# Designing a minibinder for a Rhizobium DUF4174 protein

The target is a DUF4174 domain-containing protein from Rhizobium. Its site combines an acidic loop and helix, a glycine-rich turn, and a strand bearing a phenylalanine and a proline, followed by another acidic stretch.

Target sequence: MLKSIIREIMGPAPRAPVSPDCLKPFIGSKRVLIIFADADDDRAAVQDELLRTSHLRFIEDDIEVFSIAGGGVFPLFEGSYDLDADEIRDDLEGPQPGEFGLVLLDRDGTVKLRSSEPVRPEEIIGALSSMPH

Starting minibinder, 94 residues: SIKEEVKELLKIAKSLLEILKPLVKKEQEKMKKSSKKKPKINLKQMYEFLEKSYNILKTKEEKEEGEEAKKIAILALNRSISYQVFAIEYAKKQ

A model of the two together, with the target as the first chain:
Amino acid sequence: MLKSIIREIMGPAPRAPVSPDCLKPFIGSKRVLIIFADADDDRAAVQDELLRTSHLRFIEDDIEVFSIAGGGVFPLFEGSYDLDADEIRDDLEGPQPGEFGLVLLDRDGTVKLRSSEPVRPEEIIGALSSMPH
Amino acid sequence: SIKEEVKELLKIAKSLLEILKPLVKKEQEKMKKSSKKKPKINLKQMYEFLEKSYNILKTKEEKEEGEEAKKIAILALNRSISYQVFAIEYAKKQ
Repeated sequence: MLKSIIREIMGPAPRAPVSPDCLKPFIGSKRVLIIFADADDDRAAVQDELLRTSHLRFIEDDIEVFSIAGGGVFPLFEGSYDLDADEIRDDLEGPQPGEFGLVLLDRDGTVKLRSSEPVRPEEIIGALSSMPH
Repeated sequence: SIKEEVKELLKIAKSLLEILKPLVKKEQEKMKKSSKKKPKINLKQMYEFLEKSYNILKTKEEKEEGEEAKKIAILALNRSISYQVFAIEYAKKQ
């Protein structure tokens, strides 16, 4: 009985809406796909290639795509934004440098998809189509 | 040809590395003089990533590796180059 209370509070964090301050301008308007990977990461290169084949669909679904490499935030498509890489990595629980991570935020800032491996565009888009009233 | 495209890509990457060198030095000197604000883009880290991507593809080309073996390295270098162009433009506006 006393042994069962030594469980440190290290249980998995629930999936909660996480909205880094610098991403707040997108709330209510845009979805955001964040790719965490070093600039020379082969997994990110594969991911970028997959996403470019679906670029028109991402425009239609209002999905902004950013890569976080080192201390910088880089749009995959055109755009200029003042975003904070450390804030995004901390608030979204991004992987350590040298690792790959992908996080999809819906328009309300909730996490719809999280992966440690490249994800096909159909799966990314499919995660959004589960939006009932 | 693919060989010519790889050689041109390596040439572009090498040119970007030379452009970045003085900017990296400037950024590091500014950080030593000012302890206040860290830059939004770490130019030193981006330089190192471009250099790594460049060397990987260069080595594969020198070893005359096949087209399939170089495919991922080509994509990675292209990705790194696009980020450097963006990073340079951002740094100029600071």

All structures and outcomes here are computed, so they describe predicted interface quality without support from experiment. Each round mutates the template, the best design so far, and its mutations carry forward only if the variant becomes the new template.

## The binder's helices and the acidic surface

Round 1. Binder Leu75 rests on target Glu49, Arg79 forms a salt bridge with target Asp48, and Phe86 covers target Phe74 and Pro75. What does L75K/R79I/F86L do?

Prediction: Computed binding goes down, and no reliable pose emerges. Isoleucine cannot reproduce arginine's charge pairing, which may contribute.

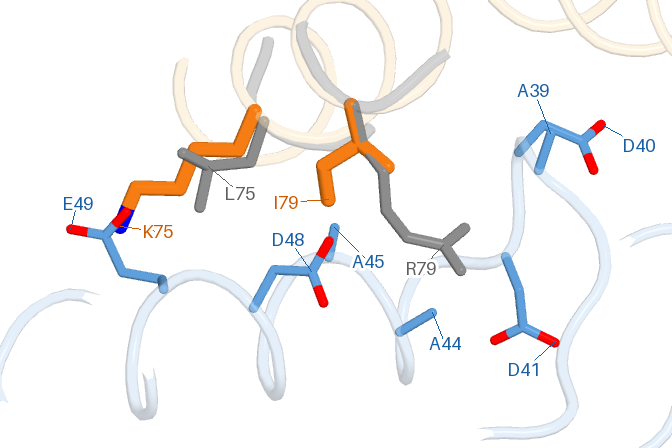
R79I and L75K overlaid on the template's pose near target Asp48 and Glu49, with old side chains gray, new ones orange and target residues blue. Throughout, dashed lines are the polar contacts of just the one model drawn; the discussion ignores those that don't recur across predictions.

Round 2. Binder Gln45 touches target Gly70, Phe49 lies against target Asp38 and Ala39, and Leu75 meets target Glu49. How does Q45I/F49Y/L75E fare?

Prediction: The set is computed to be unfavorable, leaving the binder's placement uncertain. Repulsion between the new glutamate and target Glu49 is one possible cause.

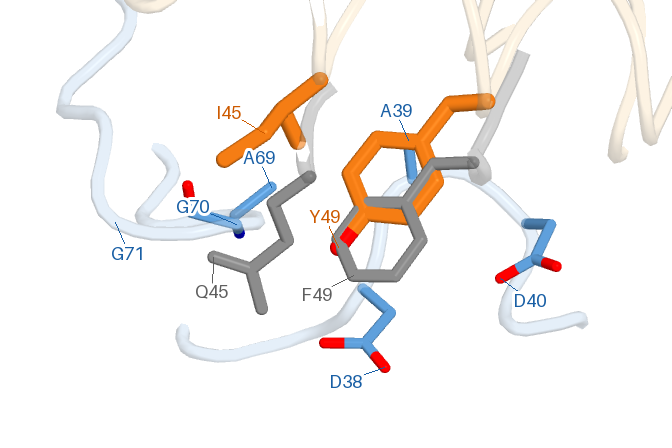
F49Y and Q45I beside target Asp38, Ala39 and Gly70.

Round 3. Binder Asn42 grazes target Gly71, Tyr83 hydrogen-bonds to target Ser67, and both Tyr83 and Phe86 contact target Phe74. What follows from N42S/Y83W/F86V?

Prediction: Predicted binding is reduced, with no dependable complex. Tryptophan may crowd the strand, while valine may cover too little of it.

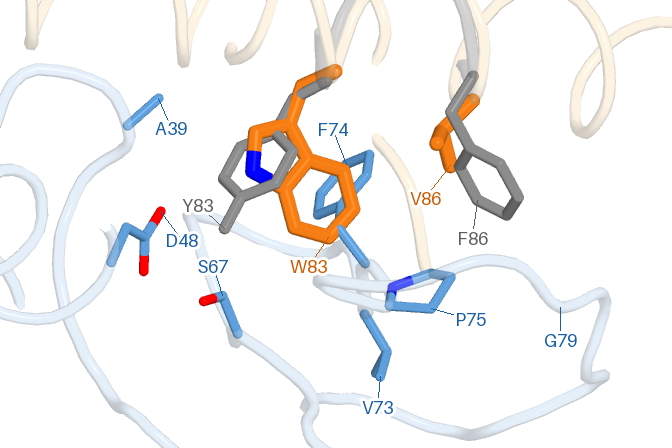
Y83W and F86V overlaid near target Ser67, Phe74 and Pro75.

Round 4. Binder Phe49 leans on target Asp38 and Ala39, while Ser53 just reaches target Asp40. What happens with F49E/S53T?

Prediction: Computed binding goes down, and the pose is unresolved. Trading a ring for a carboxylate near an acidic loop may be costly in this template.

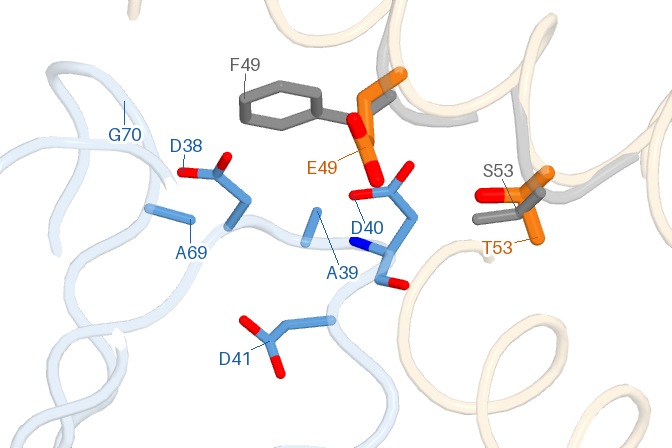
F49E and S53T overlaid near target Asp38, Ala39 and Asp40.

## The aromatic patch and its surroundings

Round 5. Binder Met46 and Phe86 both touch target Phe74, and Phe49 sits against target Asp38 and Ala39. What is the effect of M46N/F49M/F86Y?

Prediction: Predicted binding is greatly improved, and this becomes the template. Binder Asn46 hydrogen-bonds to the backbone of target Gly71, and Met49 rests on target Ala39. Binder Tyr86 still covers target Phe74 and Pro75 while bonding to the backbone of Tyr81. Adding polar anchors while preserving ring packing probably helps, though no single mutation can take the credit.

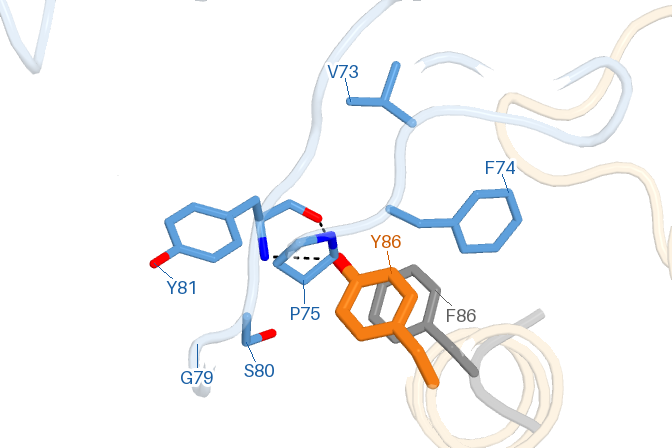
F86Y beside target Phe74, Pro75 and Tyr81.

Round 6. Binder Ala76 brushes target Asp42 and Ala45, while Tyr86 engages target Phe74, Pro75 and Tyr81. Where does A76V/Y86I lead?

Prediction: Computed binding goes down sharply, without a credible pose. Isoleucine has neither ring nor hydroxyl, so it probably cannot stand in for tyrosine.

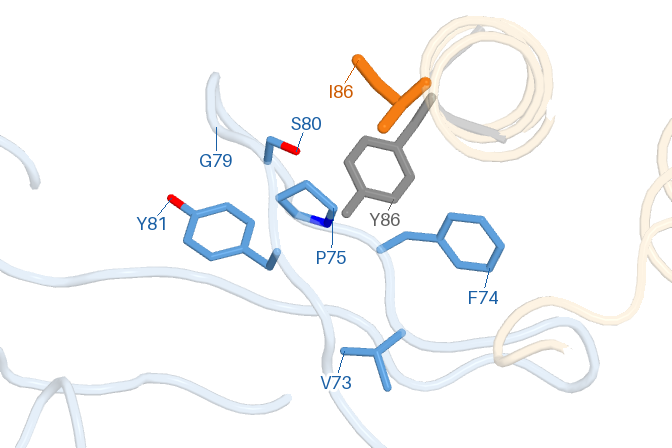
Y86I overlaid near target Phe74, Pro75 and Tyr81.

Round 7. Binder Lys52 pairs with target Asp40, and Arg79 with target Asp48. How does the design respond to K52R/R79P?

Prediction: The pair is computed to be strongly unfavorable, and the binder cannot be placed reliably. K52R conserves charge, so suspicion falls more on proline, which can disrupt a helix.

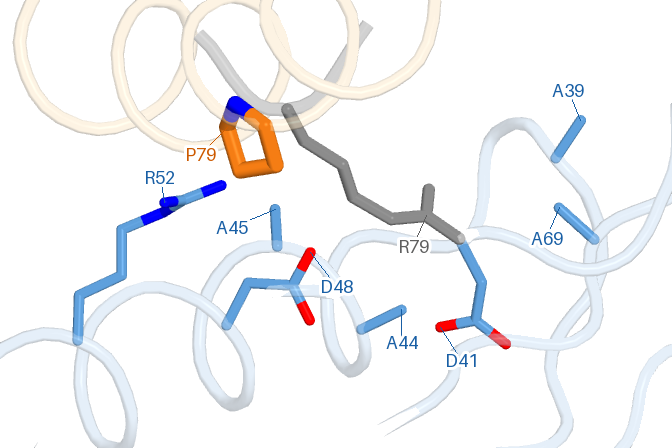
R79P overlaid near target Ala39, Ala44 and Asp48.

Round 8. Binder Ile41 touches target Phe74, while Asn46 and Tyr86 bond to the target backbone at Gly71 and Tyr81, respectively. What about I41V/N46W/Y86F?

Prediction: Predicted binding is greatly reduced, with no clear arrangement of the chains. Losing those bonding groups and putting bulky tryptophan against the turn could both matter.

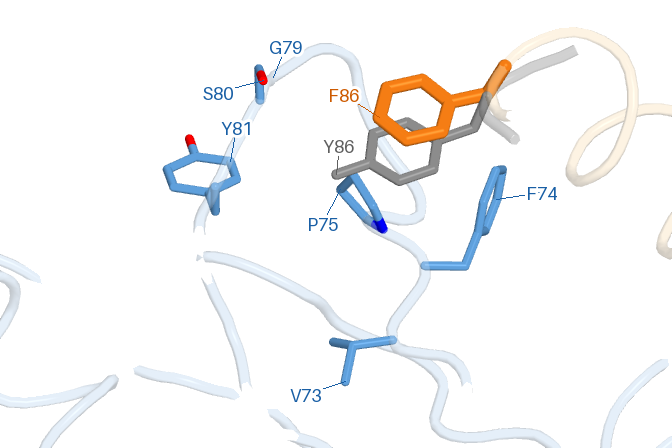
Y86F beside target Phe74, Pro75 and Tyr81.

Round 9. Binder Ile41 contacts target Phe74, Met49 meets target Ala39, and Lys52 pairs with target Asp40. What comes of I41V/M49Y/K52E?

Prediction: Computed binding goes down steeply, and the pose is uncertain. The charge reversal plausibly turns attraction to target Asp40 into repulsion.

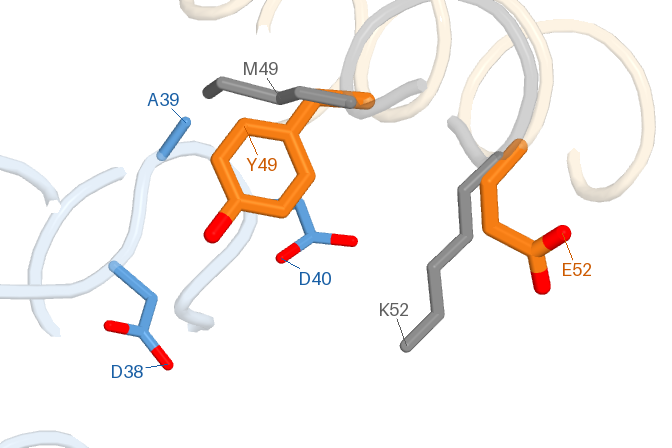
M49Y and K52E beside target Asp38, Ala39 and Asp40.

Round 10. Binder Asn42 bonds backbone to backbone with target Gly71, and Tyr83 contacts target Ser67, Ala69 and Phe74. How does N42L/Y83L compare?

Prediction: Predicted binding is essentially unchanged, so the template stays. Binder Leu42 has no lasting contact, Leu83 keeps only target Phe74, and Lys40 gains a bond to the backbone of target Asp82. The hydrogen bond to target Ser67 appears dispensable.

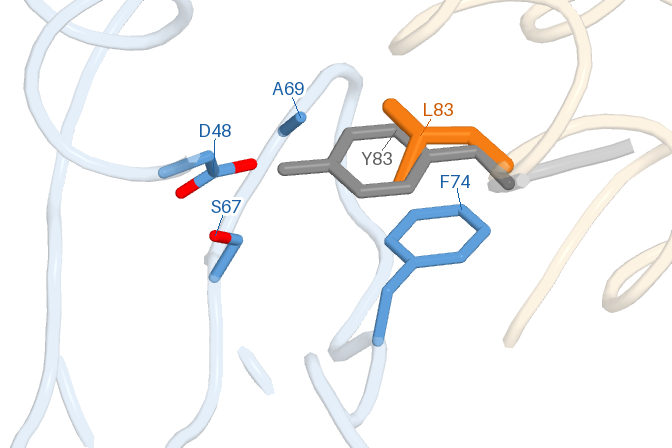
Y83L beside target Ser67, Ala69 and Phe74.

Round 11. Binder Arg79 pairs with target Asp48, while Tyr83 and Tyr90 hydrogen-bond to target Ser67 and Asp82, respectively. What does R79E/Y83F/Y90L bring?

Prediction: The combination is computed to be highly unfavorable and yields no trustworthy pose. Glutamate facing target Asp48 is a likely liability, perhaps compounded by removing the hydroxyl of binder Tyr90.

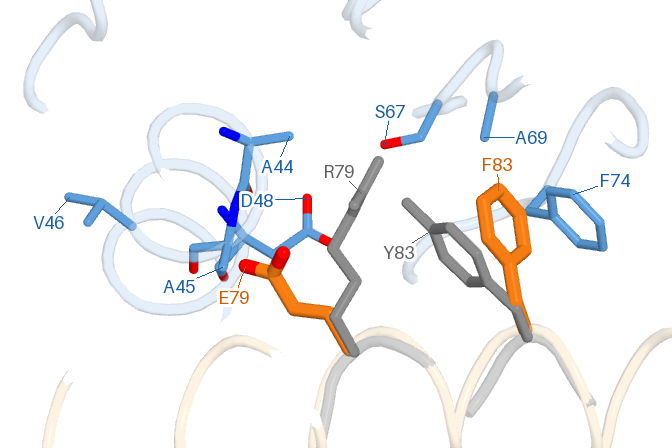
R79E and Y83F overlaid near target Asp48, Ser67 and Phe74.

## The glycine turn and the flanking loops

Round 12. Binder Gln45 lies on target Gly70 and Gly71, Met49 touches target Ala39, and Ser82 skims target Arg52. Which way does Q45I/M49E/S82Q move the design?

Prediction: Computed binding goes up, making this the template. Binder Ile45 stays on the glycines, and Gln82 hardly engages target Arg52. Binder Glu49 keeps target Ala39 and adds a hydrogen bond to the backbone of Gly70, a possible source of the gain, since glycine leaves its backbone accessible. Glutamate here also appears in round 4, so its value may depend on its neighbors.

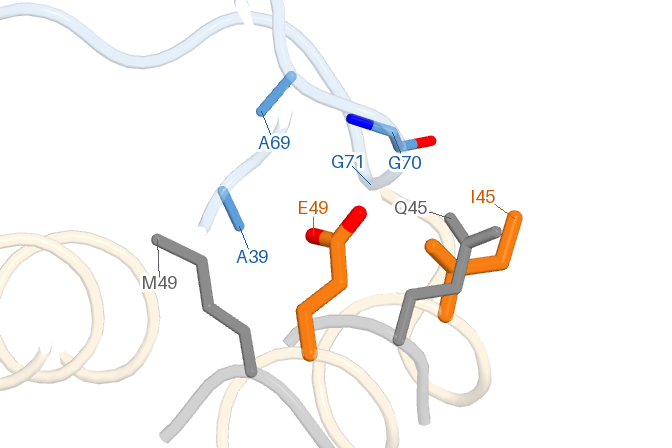
M49E and Q45I beside target Ala39, Gly70 and Gly71.

Round 13. Binder Asn42 and Asn46 hydrogen-bond to target Gly71, and Ala76 lightly touches target Ala39 and Ala45. What results from N42F/N46H/A76L?

Prediction: Predicted binding is much reduced. Binder Phe42 makes no stable contact, His46 lies on target Gly70 and Phe74, and Leu76 meets target Asp40, Asp42 and Ala45. The bonds from positions 42 and 46 vanish, and binder Glu49 sits near the like-charged target Asp40. These costs seem to outweigh the added packing.

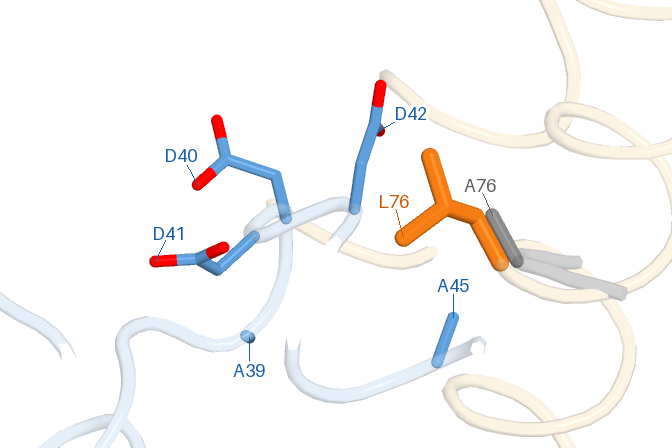
A76L near target Asp40, Asp42 and Ala45, with the template overlaid on the new pose.

Round 14. Binder Lys52 pairs with target Asp40, Tyr86 covers target Phe74 and Pro75, and Tyr90 bonds to target Asp82. How does K52A/Y86V/Y90A turn out?

Prediction: Computed binding goes far down, with no settled pose. The shorter side chains probably give up both polar contacts and aromatic packing.

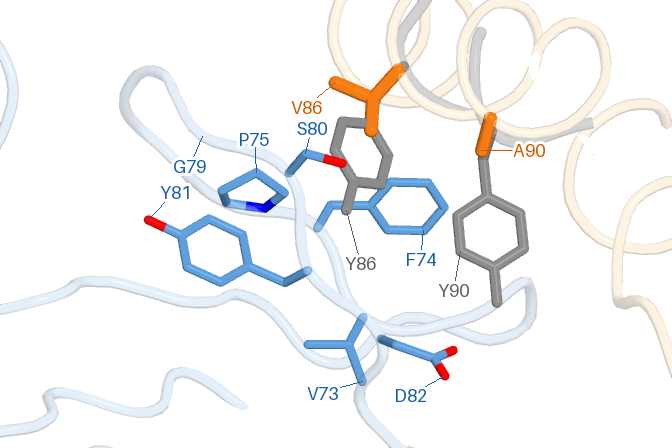
Y86V and Y90A overlaid near target Phe74, Tyr81 and Asp82.

## Where the target's helix meets its strands

Round 15. Binder Ile56 grazes target Asp40, Arg79 pairs with target Asp48, and Tyr83 bonds to target Ser67. What does I56T/R79F/Y83R change?

Prediction: Predicted binding is about unchanged, and the template is kept. Binder Phe79 lies against target Ala44, Ala45, Asp48 and Leu76, Arg83 touches target Phe74, and Thr56 has no regular partner. Broad ring packing may compensate for the missing salt bridge.

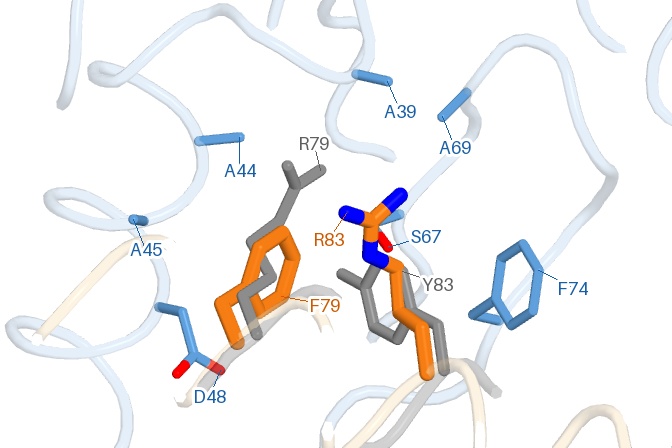
R79F and Y83R beside target Ala44, Ala45, Asp48 and Phe74.

Round 16. Binder Asn46 bonds to target Gly71, Leu75 rests on target Glu49, and Gln82 brushes target Arg52. What should we expect of N46T/L75H/Q82S?

Prediction: The template stays, as predicted binding is roughly unchanged. Binder Thr46 meets target Phe74, His75 meets target Ala45, and Ser82 has no steady partner. New packing, including binder Ile41 on target Gly72, may offset the lost hydrogen bonds.

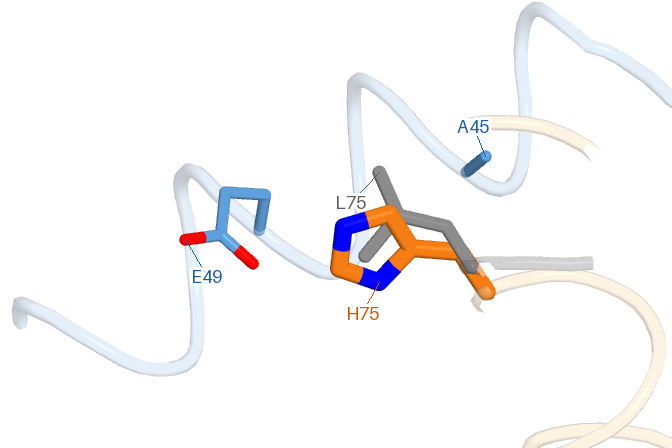
L75H beside target Ala45 and Glu49.

Round 17. Binder Ser53 just reaches target Asp40, while Tyr83 bonds to target Ser67 and touches Phe74. How does S53T/Y83N fare?

Prediction: The pair is computed to be favorable and enters the template. Binder Thr53 sits against target Asp40, and Asn83 retains target Phe74. Binder Glu49 gains a bond to the backbone of target Gly71, while Arg79 touches target Asp48 without a salt bridge. A closer fit at the turn may explain the gain, but the two mutations' shares are unknown.

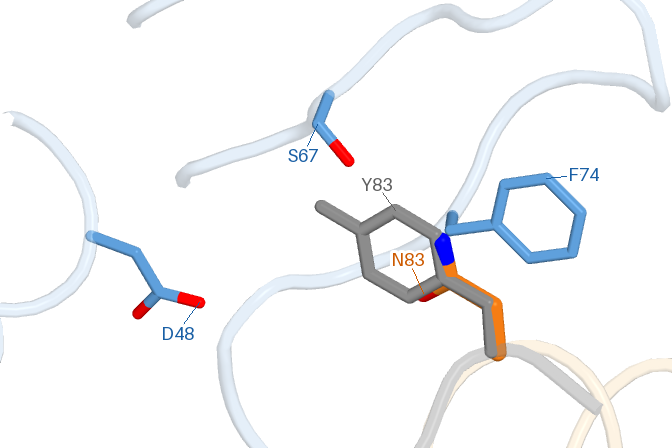
Y83N beside target Asp48, Ser67 and Phe74.

## The whole interface

The round 17 design is the best overall, with predicted binding greatly improved over the start. It carries Q45I/M46N/F49E/S53T/S82Q/Y83N/F86Y.

Final sequence: SIKEEVKELLKIAKSLLEILKPLVKKEQEKMKKSSKKKPKINLKINYEELEKTYNILKTKEEKEEGEEAKKIAILALNRSIQNQVYAIEYAKKQ

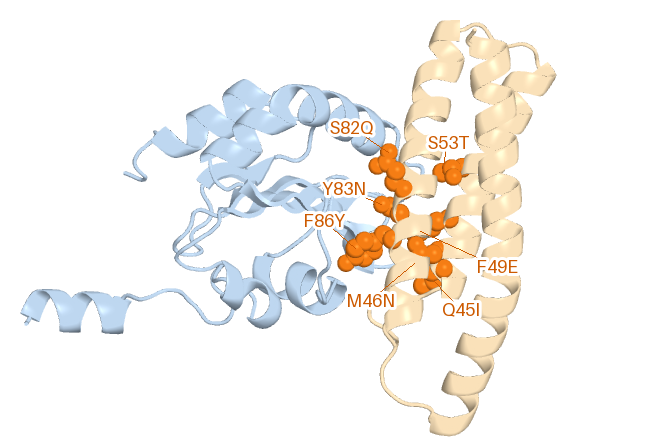
The final complex, with the target pale blue, the binder pale orange and side chains that differ from the start as orange spheres.

Because mutations come in groups, the preferences at each position are inferences. The predictions favor tyrosine at binder position 86, covering target Phe74 and Pro75 while bonding to the backbone of Tyr81. At the target's glycine turn, they favor backbone hydrogen bonds from binder Asn46 and Glu49, with Ile45 packed alongside, although threonine is tolerated at 46.

They also favor binder Lys38, Lys40 and Lys52 opposite target Asp86, Asp82 and Asp40, supported by binder Tyr90 and Thr53. Binder position 79 suits a large side chain, either arginine reaching the backbone of target Asp38 and Ala39 or, in one combination, phenylalanine. Position 83 is more permissive: leucine, arginine and asparagine all keep contact with target Phe74.

On the binder, the predictions argue against glutamate at 52, 75 or 79, proline at 79, aromatic rings at 46, and replacing Tyr86 with a side chain that lacks its ring or hydroxyl.